User: The target is small ribosomal subunit protein bS6 from Gemella.

Target sequence: MRKYEVMFAVQPRIDEEAKKAVVDRFVNILSEGAEAVEVKDLGKKRLAYEIEDFSDAYYYVVELTSATDASTKEFDRLAKISDDIIRHMVVRLEK

Starting binder: GYPPSDFVEAYEVELSDGTIYEVFIDEDGTVKIEEKDTGKEFVVFSDFDEELIPDFLEYEVEQLQ

Folding the sequences together gives this model.
Amino acid sequence: MRKYEVMFAVQPRIDEEAKKAVVDRFVNILSEGAEAVEVKDLGKKRLAYEIEDFSDAYYYVVELTSATDASTKEFDRLAKISDDIIRHMVVRLEK
Amino acid sequence: GYPPSDFVEAYEVELSDGTIYEVFIDEDGTVKIEEKDTGKEFVVFSDFDEELIPDFLEYEVEQLQ
Repeated sequence: MRKYEVMFAVQPRIDEEAKKAVVDRFVNILSEGAEAVEVKDLGKKRLAYEIEDFSDAYYYVVELTSATDASTKEFDRLAKISDDIIRHMVVRLEK
Repeated sequence: GYPPSDFVEAYEVELSDGTIYEVFIDEDGTVKIEEKDTGKEFVVFSDFDEELIPDFLEYEVEQLQ
């Protein structure tokens, strides 16, 4: 079992209902075959550099434990093509 | 294993509370992050925006007791 921390940023012009749907969708992707899933809402943060004319974003961290990389790889694939996820990073704890 | 001699870039990030992380990037673009005081070690496992590294490190510092 390995611990993962997944950080992603949701574009700021999204309404609350659409934001919840996006977050729930990606959390569900990460939860496949995972344990100890925790979602941390870090709130709205200013970007150090504009992305696609955005200057801030809604930041989230999902912590999870899994025996495989399957859910995190699927997350990475879908986040790259999402119009609503403007930044993401999957991190695995080694020590 | 990740061999140390394969690093093409390494730098330190010092956070406002004095915590220091070392960031290592290999020739394939794989990123390893190590906290200096504890030896806590992470690998970046996806395509990512390098500018997320400071935000991630701030999150990690806030989780430390």

Every structure and binding outcome here is predicted, and none is measured. What do K40S and E41V do to the starting binder?

Expert: The variant ranks lower. Binder K40 rests against target L93, whereas S40 has no steady partner. V41 keeps the backbone hydrogen bond to target E94 but loses E41's backbone bond and salt bridge to target K95. Either substitution could be responsible.

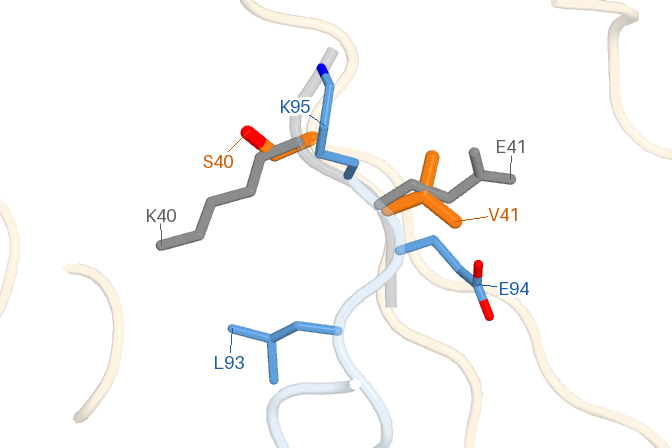
K40S and E41V, with old side chains in gray, new ones in orange, and target L93, E94 and K95 in blue. Only one of the repeated predictions is pictured each time, with dashes for its possible hydrogen bonds; some don't hold up in repeat predictions, and the text doesn't count them.

User: What about F56M, in the binder's helix?

Expert: It is predicted to bind worse. Methionine still meets target M89 and V91 and trades target E5 for M7, while binder E41 loses its bonds to target K95. A rigid aromatic ring may cover this patch of sheet better than a flexible chain.

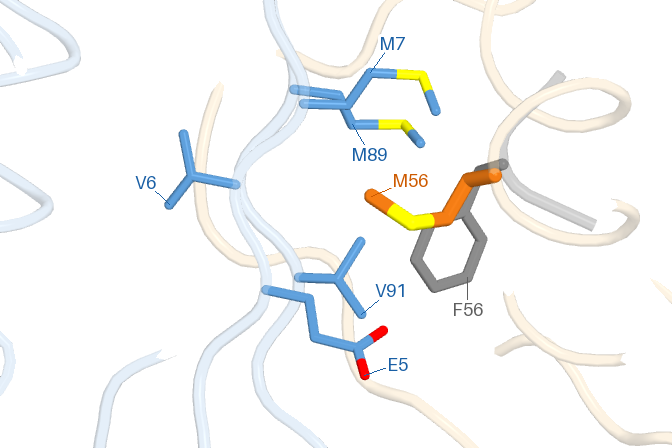
F56M beside target E5, M7, M89 and V91.

User: And S46T, in the loop before that helix?

Expert: The rank is about the same, so serine stays. Threonine preserves the contact with target D76 and the hydrogen bond to target V90's backbone, though nearby loop contacts with target Y4, K80 and M89 drop away.

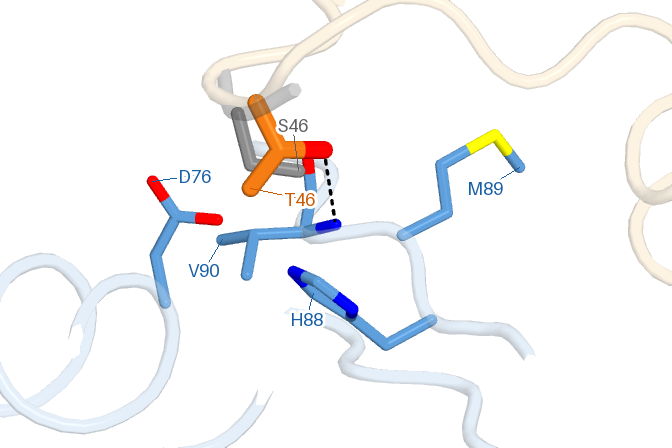
S46T beside target D76, M89 and V90.

User: How does F45E fare next door?

Expert: It ranks higher and becomes the incumbent, the design to beat. Phenylalanine lies among largely polar side chains: target Y4, D69 and R92. Glutamate keeps the backbone bond to target V90 and adds a hydrogen bond to Y4 and a salt bridge to R92, which probably outweigh the nearby negative charge of D69.

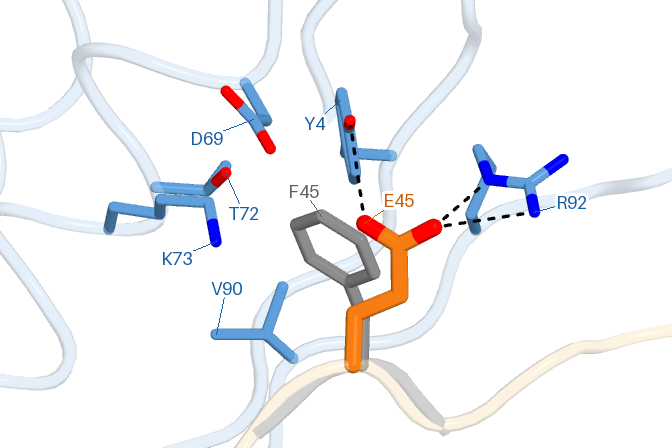
F45E among target Y4, D69, V90 and R92.

User: With E45 in place, what do F48Y and E60N do?

Expert: Together they are inferior by the score. Y48 touches target M89 as phenylalanine does, and N60 replaces a like-charge approach to target E5 with a hydrogen bond. Neither change looks harmful, but binder D49 loses its salt bridge to target R87, a possible cost.

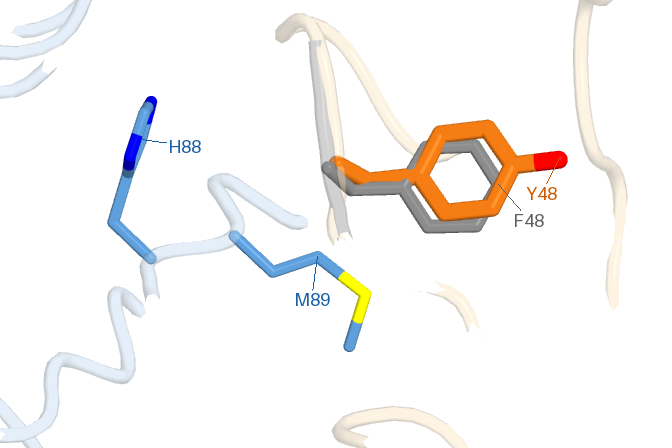
F48Y beside target H88 and M89.

User: What happens with S46Q?

Expert: It finishes roughly level and is not kept. Glutamine reaches target K73 but gives up the hydrogen bond to target V90. Binder D49 meanwhile exchanges its salt bridge with target R87 for bonds to target H88's backbone, so gains and losses may cancel.

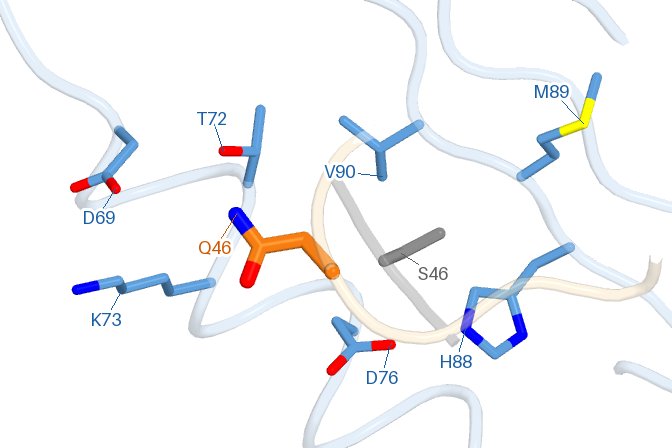
S46Q near target K73, D76 and V90.

User: And I53T, in the helix?

Expert: The variant is predicted to bind far worse. I53 only grazes target M89, and the variant cannot be placed reliably, so contacts offer no explanation. Perhaps isoleucine supports the binder's own fold in a way that smaller, polar threonine cannot.

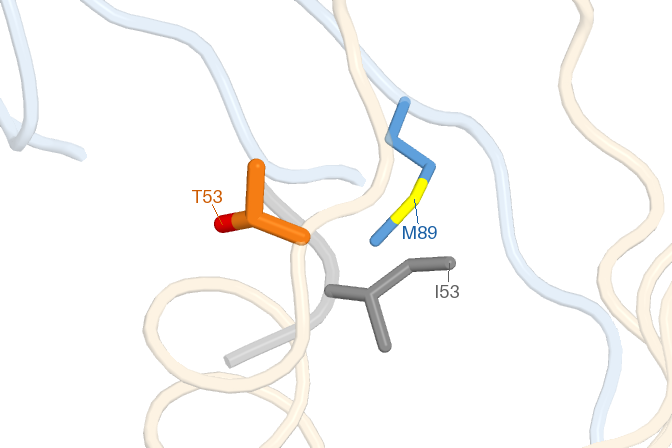
I53T near target M89, with the variant laid onto the earlier design's pose.

User: What comes of E45W with D49Y?

Expert: This pair ranks below the incumbent. Tryptophan lies against target D69, T72, V90 and R92 but lacks glutamate's bond to target Y4 and salt bridge to R92. Y49 still touches target R87, without a salt bridge. Added bulk seems a poor exchange for charge pairing, though the substitutions are not separated.

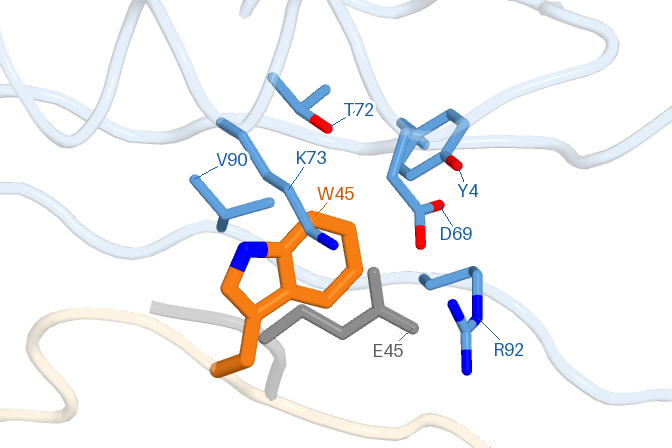
E45W among target Y4, D69, T72 and R92.

User: How about E41V with L52M?

Expert: The variant is superior by the score, and both substitutions carry forward. In the outgoing incumbent, E41 already lacks its salt bridge to target K95. Valine, which favors strands, makes backbone bonds with K95 as well as target E94. M52 retains leucine's contacts with target M7, R87, H88 and M89 but leaves target Y59. Salt bridges also form from binder K32 to target E94 and from binder D55 to target R87. Neither substitution can take sole credit.

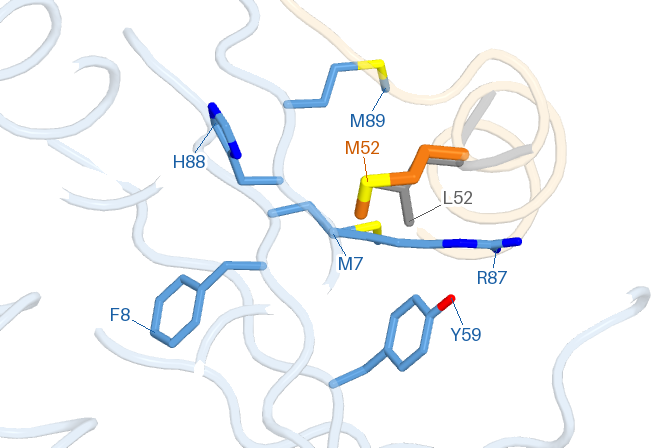
L52M among target M7, Y59, R87, H88 and M89.

User: On that design, what do K40D and S46K do?

Expert: They rank far lower. D40 loses target L93, while K46 loses target V90 and only brushes target D76. Binder V41 also separates from target K95, and binder D47 comes near the like charge of D76. The pairing with the target's strand appears to loosen at both ends.

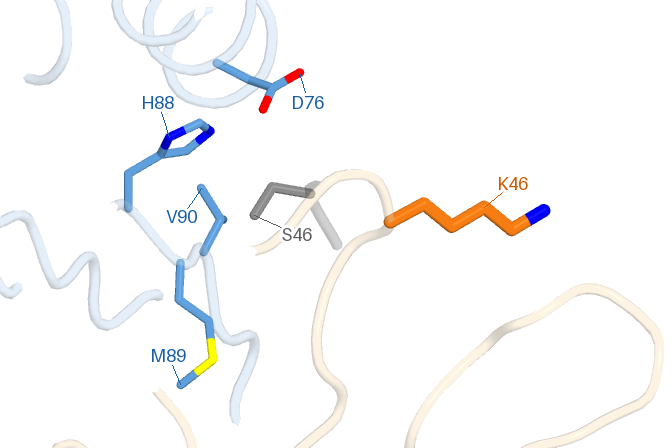
S46K near target D76 and V90.

User: What about V8P with E22Y?

Expert: This variant is predicted to bind better and becomes the incumbent. Neither position, in a loop and the second strand respectively, steadily touches the target before or after. Binder I53 gains contact with target M89, and binder S46 loses target D76. These shifts do not clearly explain the gain, which may arise within the binder's fold.

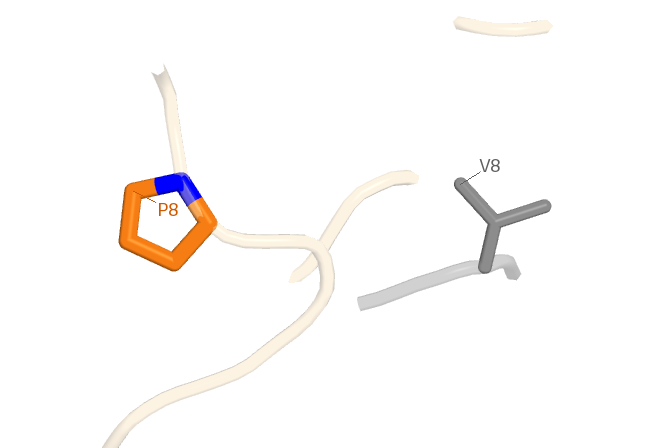
V8P, with the old binder laid onto the new pose and no target residue close enough to draw.

User: And D37E?

Expert: The rank is essentially unchanged, so D37 stays. This loop position keeps its charge and has no lasting target contact either way.

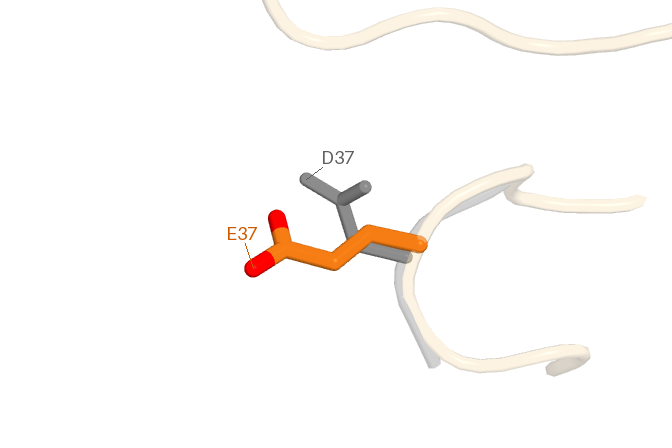
D37E, with no target residue close enough to draw.

User: How do E35D and K40S fare?

Expert: Predicted binding is worse. Position 35, in the third strand, has no steady target partner in either form. S40 gives up target L93 and only skims target K95, and contacts with target A48, R87 and M89 are lost elsewhere. Lysine's long hydrocarbon stem may matter against L93, although K40 is not changed alone.

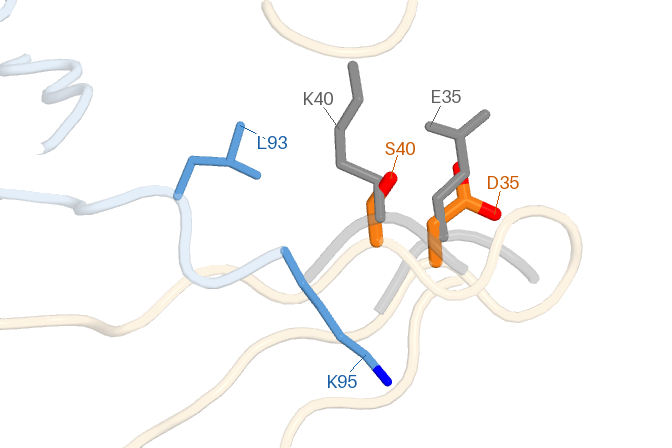
K40S and E35D, with target L93 and K95.

User: What does D55Y do in the helix?

Expert: It roughly ties with the incumbent and is set aside. Tyrosine still meets target M7 and Y59, reaches target K45, and hydrogen-bonds to target R46's backbone instead of target Y59. Contacts lost elsewhere, with target A48 and M89, may offset the extra reach.

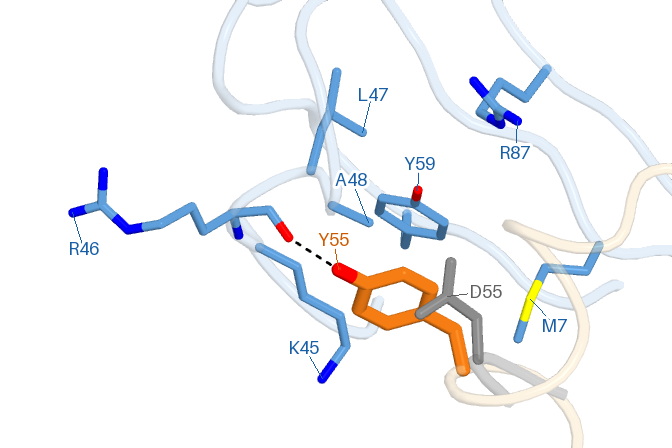
D55Y among target M7, K45, R46 and Y59.

User: And G1S with E62A?

Expert: They leave the rank about where it is, and neither is kept. Neither the binder's first residue nor this late helix position engages the target, before or after.

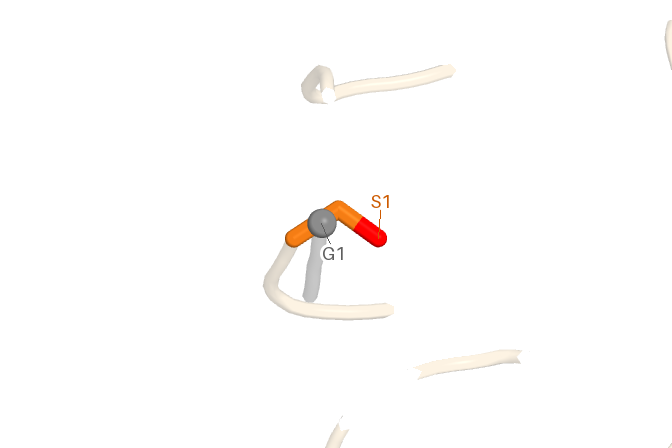
G1S, with no target residue close enough to draw.

User: What follows from D49Q with F56A?

Expert: The variant is far inferior by the score, and its pose shifts. Q49 loses the salt bridge and contact with target R87. Where F56 covers target E5, M89 and V91, alanine scarcely reaches target M7 and M89. Losing the charge pair, the hydrophobic cover or both could explain the drop.

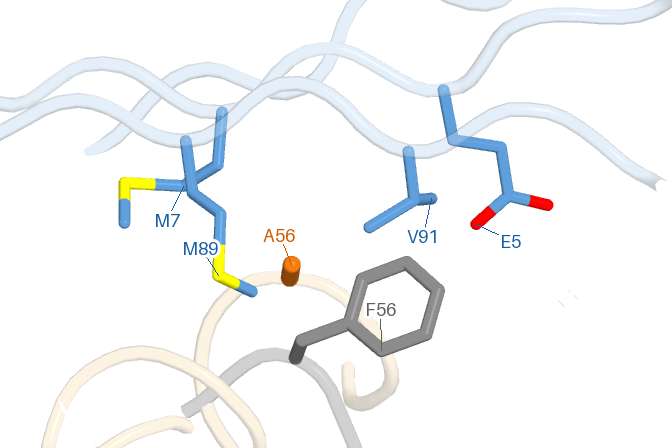
F56A beside target E5, M7, M89 and V91.

User: How about V43K, in the fourth strand?

Expert: It ranks lower. Lysine keeps the backbone bond to target R92 and the contact with target E94, yet forms no salt bridge. Binder V41 loses its packing against E94, and binder E45 comes near that same acid. Valine may simply hold this strand in shape better.

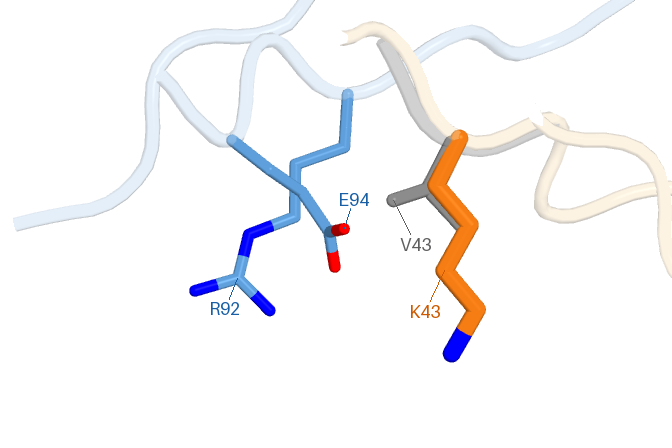
V43K beside target R92 and E94.

User: And F42Y with S46Y?

Expert: Predicted binding is about the same, so the incumbent stands. Y42 meets target V91 and L93 as phenylalanine does. Y46 trades serine's hydrogen bond to target V90 for bonds to target T72 and the K73 backbone, with no evident net benefit.

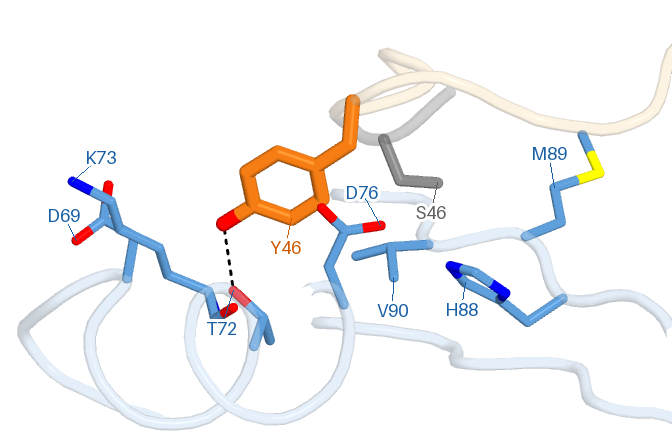
S46Y among target T72, K73, D76 and V90.

User: Which design is best overall?

Expert: The one carrying V8P, E22Y, E41V, F45E and L52M, which ranks far higher than the start and has a confidently predicted interface.

Final binder: GYPPSDFPEAYEVELSDGTIYYVFIDEDGTVKIEEKDTGKVFVVESDFDEEMIPDFLEYEVEQLQ

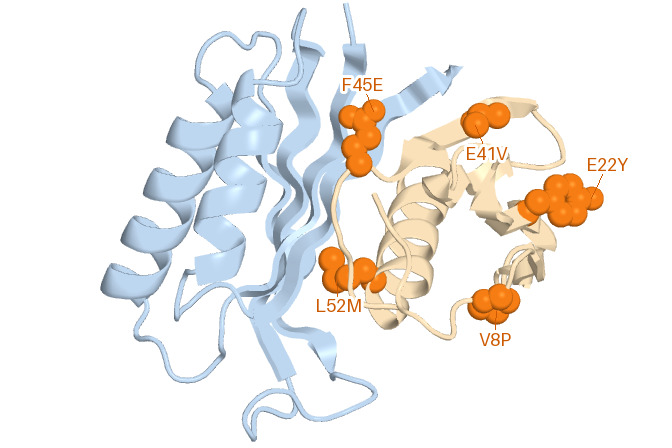
The final complex, with the target pale blue, the binder pale orange and side chains that differ from the start as orange spheres.

User: What does this target want from a binder?

Expert: The predictions favor backbone pairing along target V90 to K95, through binder V41, V43 and E45. Valine suits the strand, and glutamate at 45, facing target Y4 and R92, is the only gain traced to a single substitution. Binder K32, D47, D49 and E58 supply opposite charges for target E94, K80, R87 and K45, respectively.

They also favor hydrophobic cover over target M7, M89, V91 and L93: aromatic rings at binder 42 and 56, methionine or leucine at 52, and isoleucine at 53. Binder position 46 accepts several uncharged polar residues, and 55 accepts tyrosine, without benefit.

The predictions argue against threonine at binder 53, lysine at 43 and removing the ring at 56. Less certainly, because these substitutions come in pairs, they also discourage shortening binder K40, placing lysine at 46 and removing the acid at 49.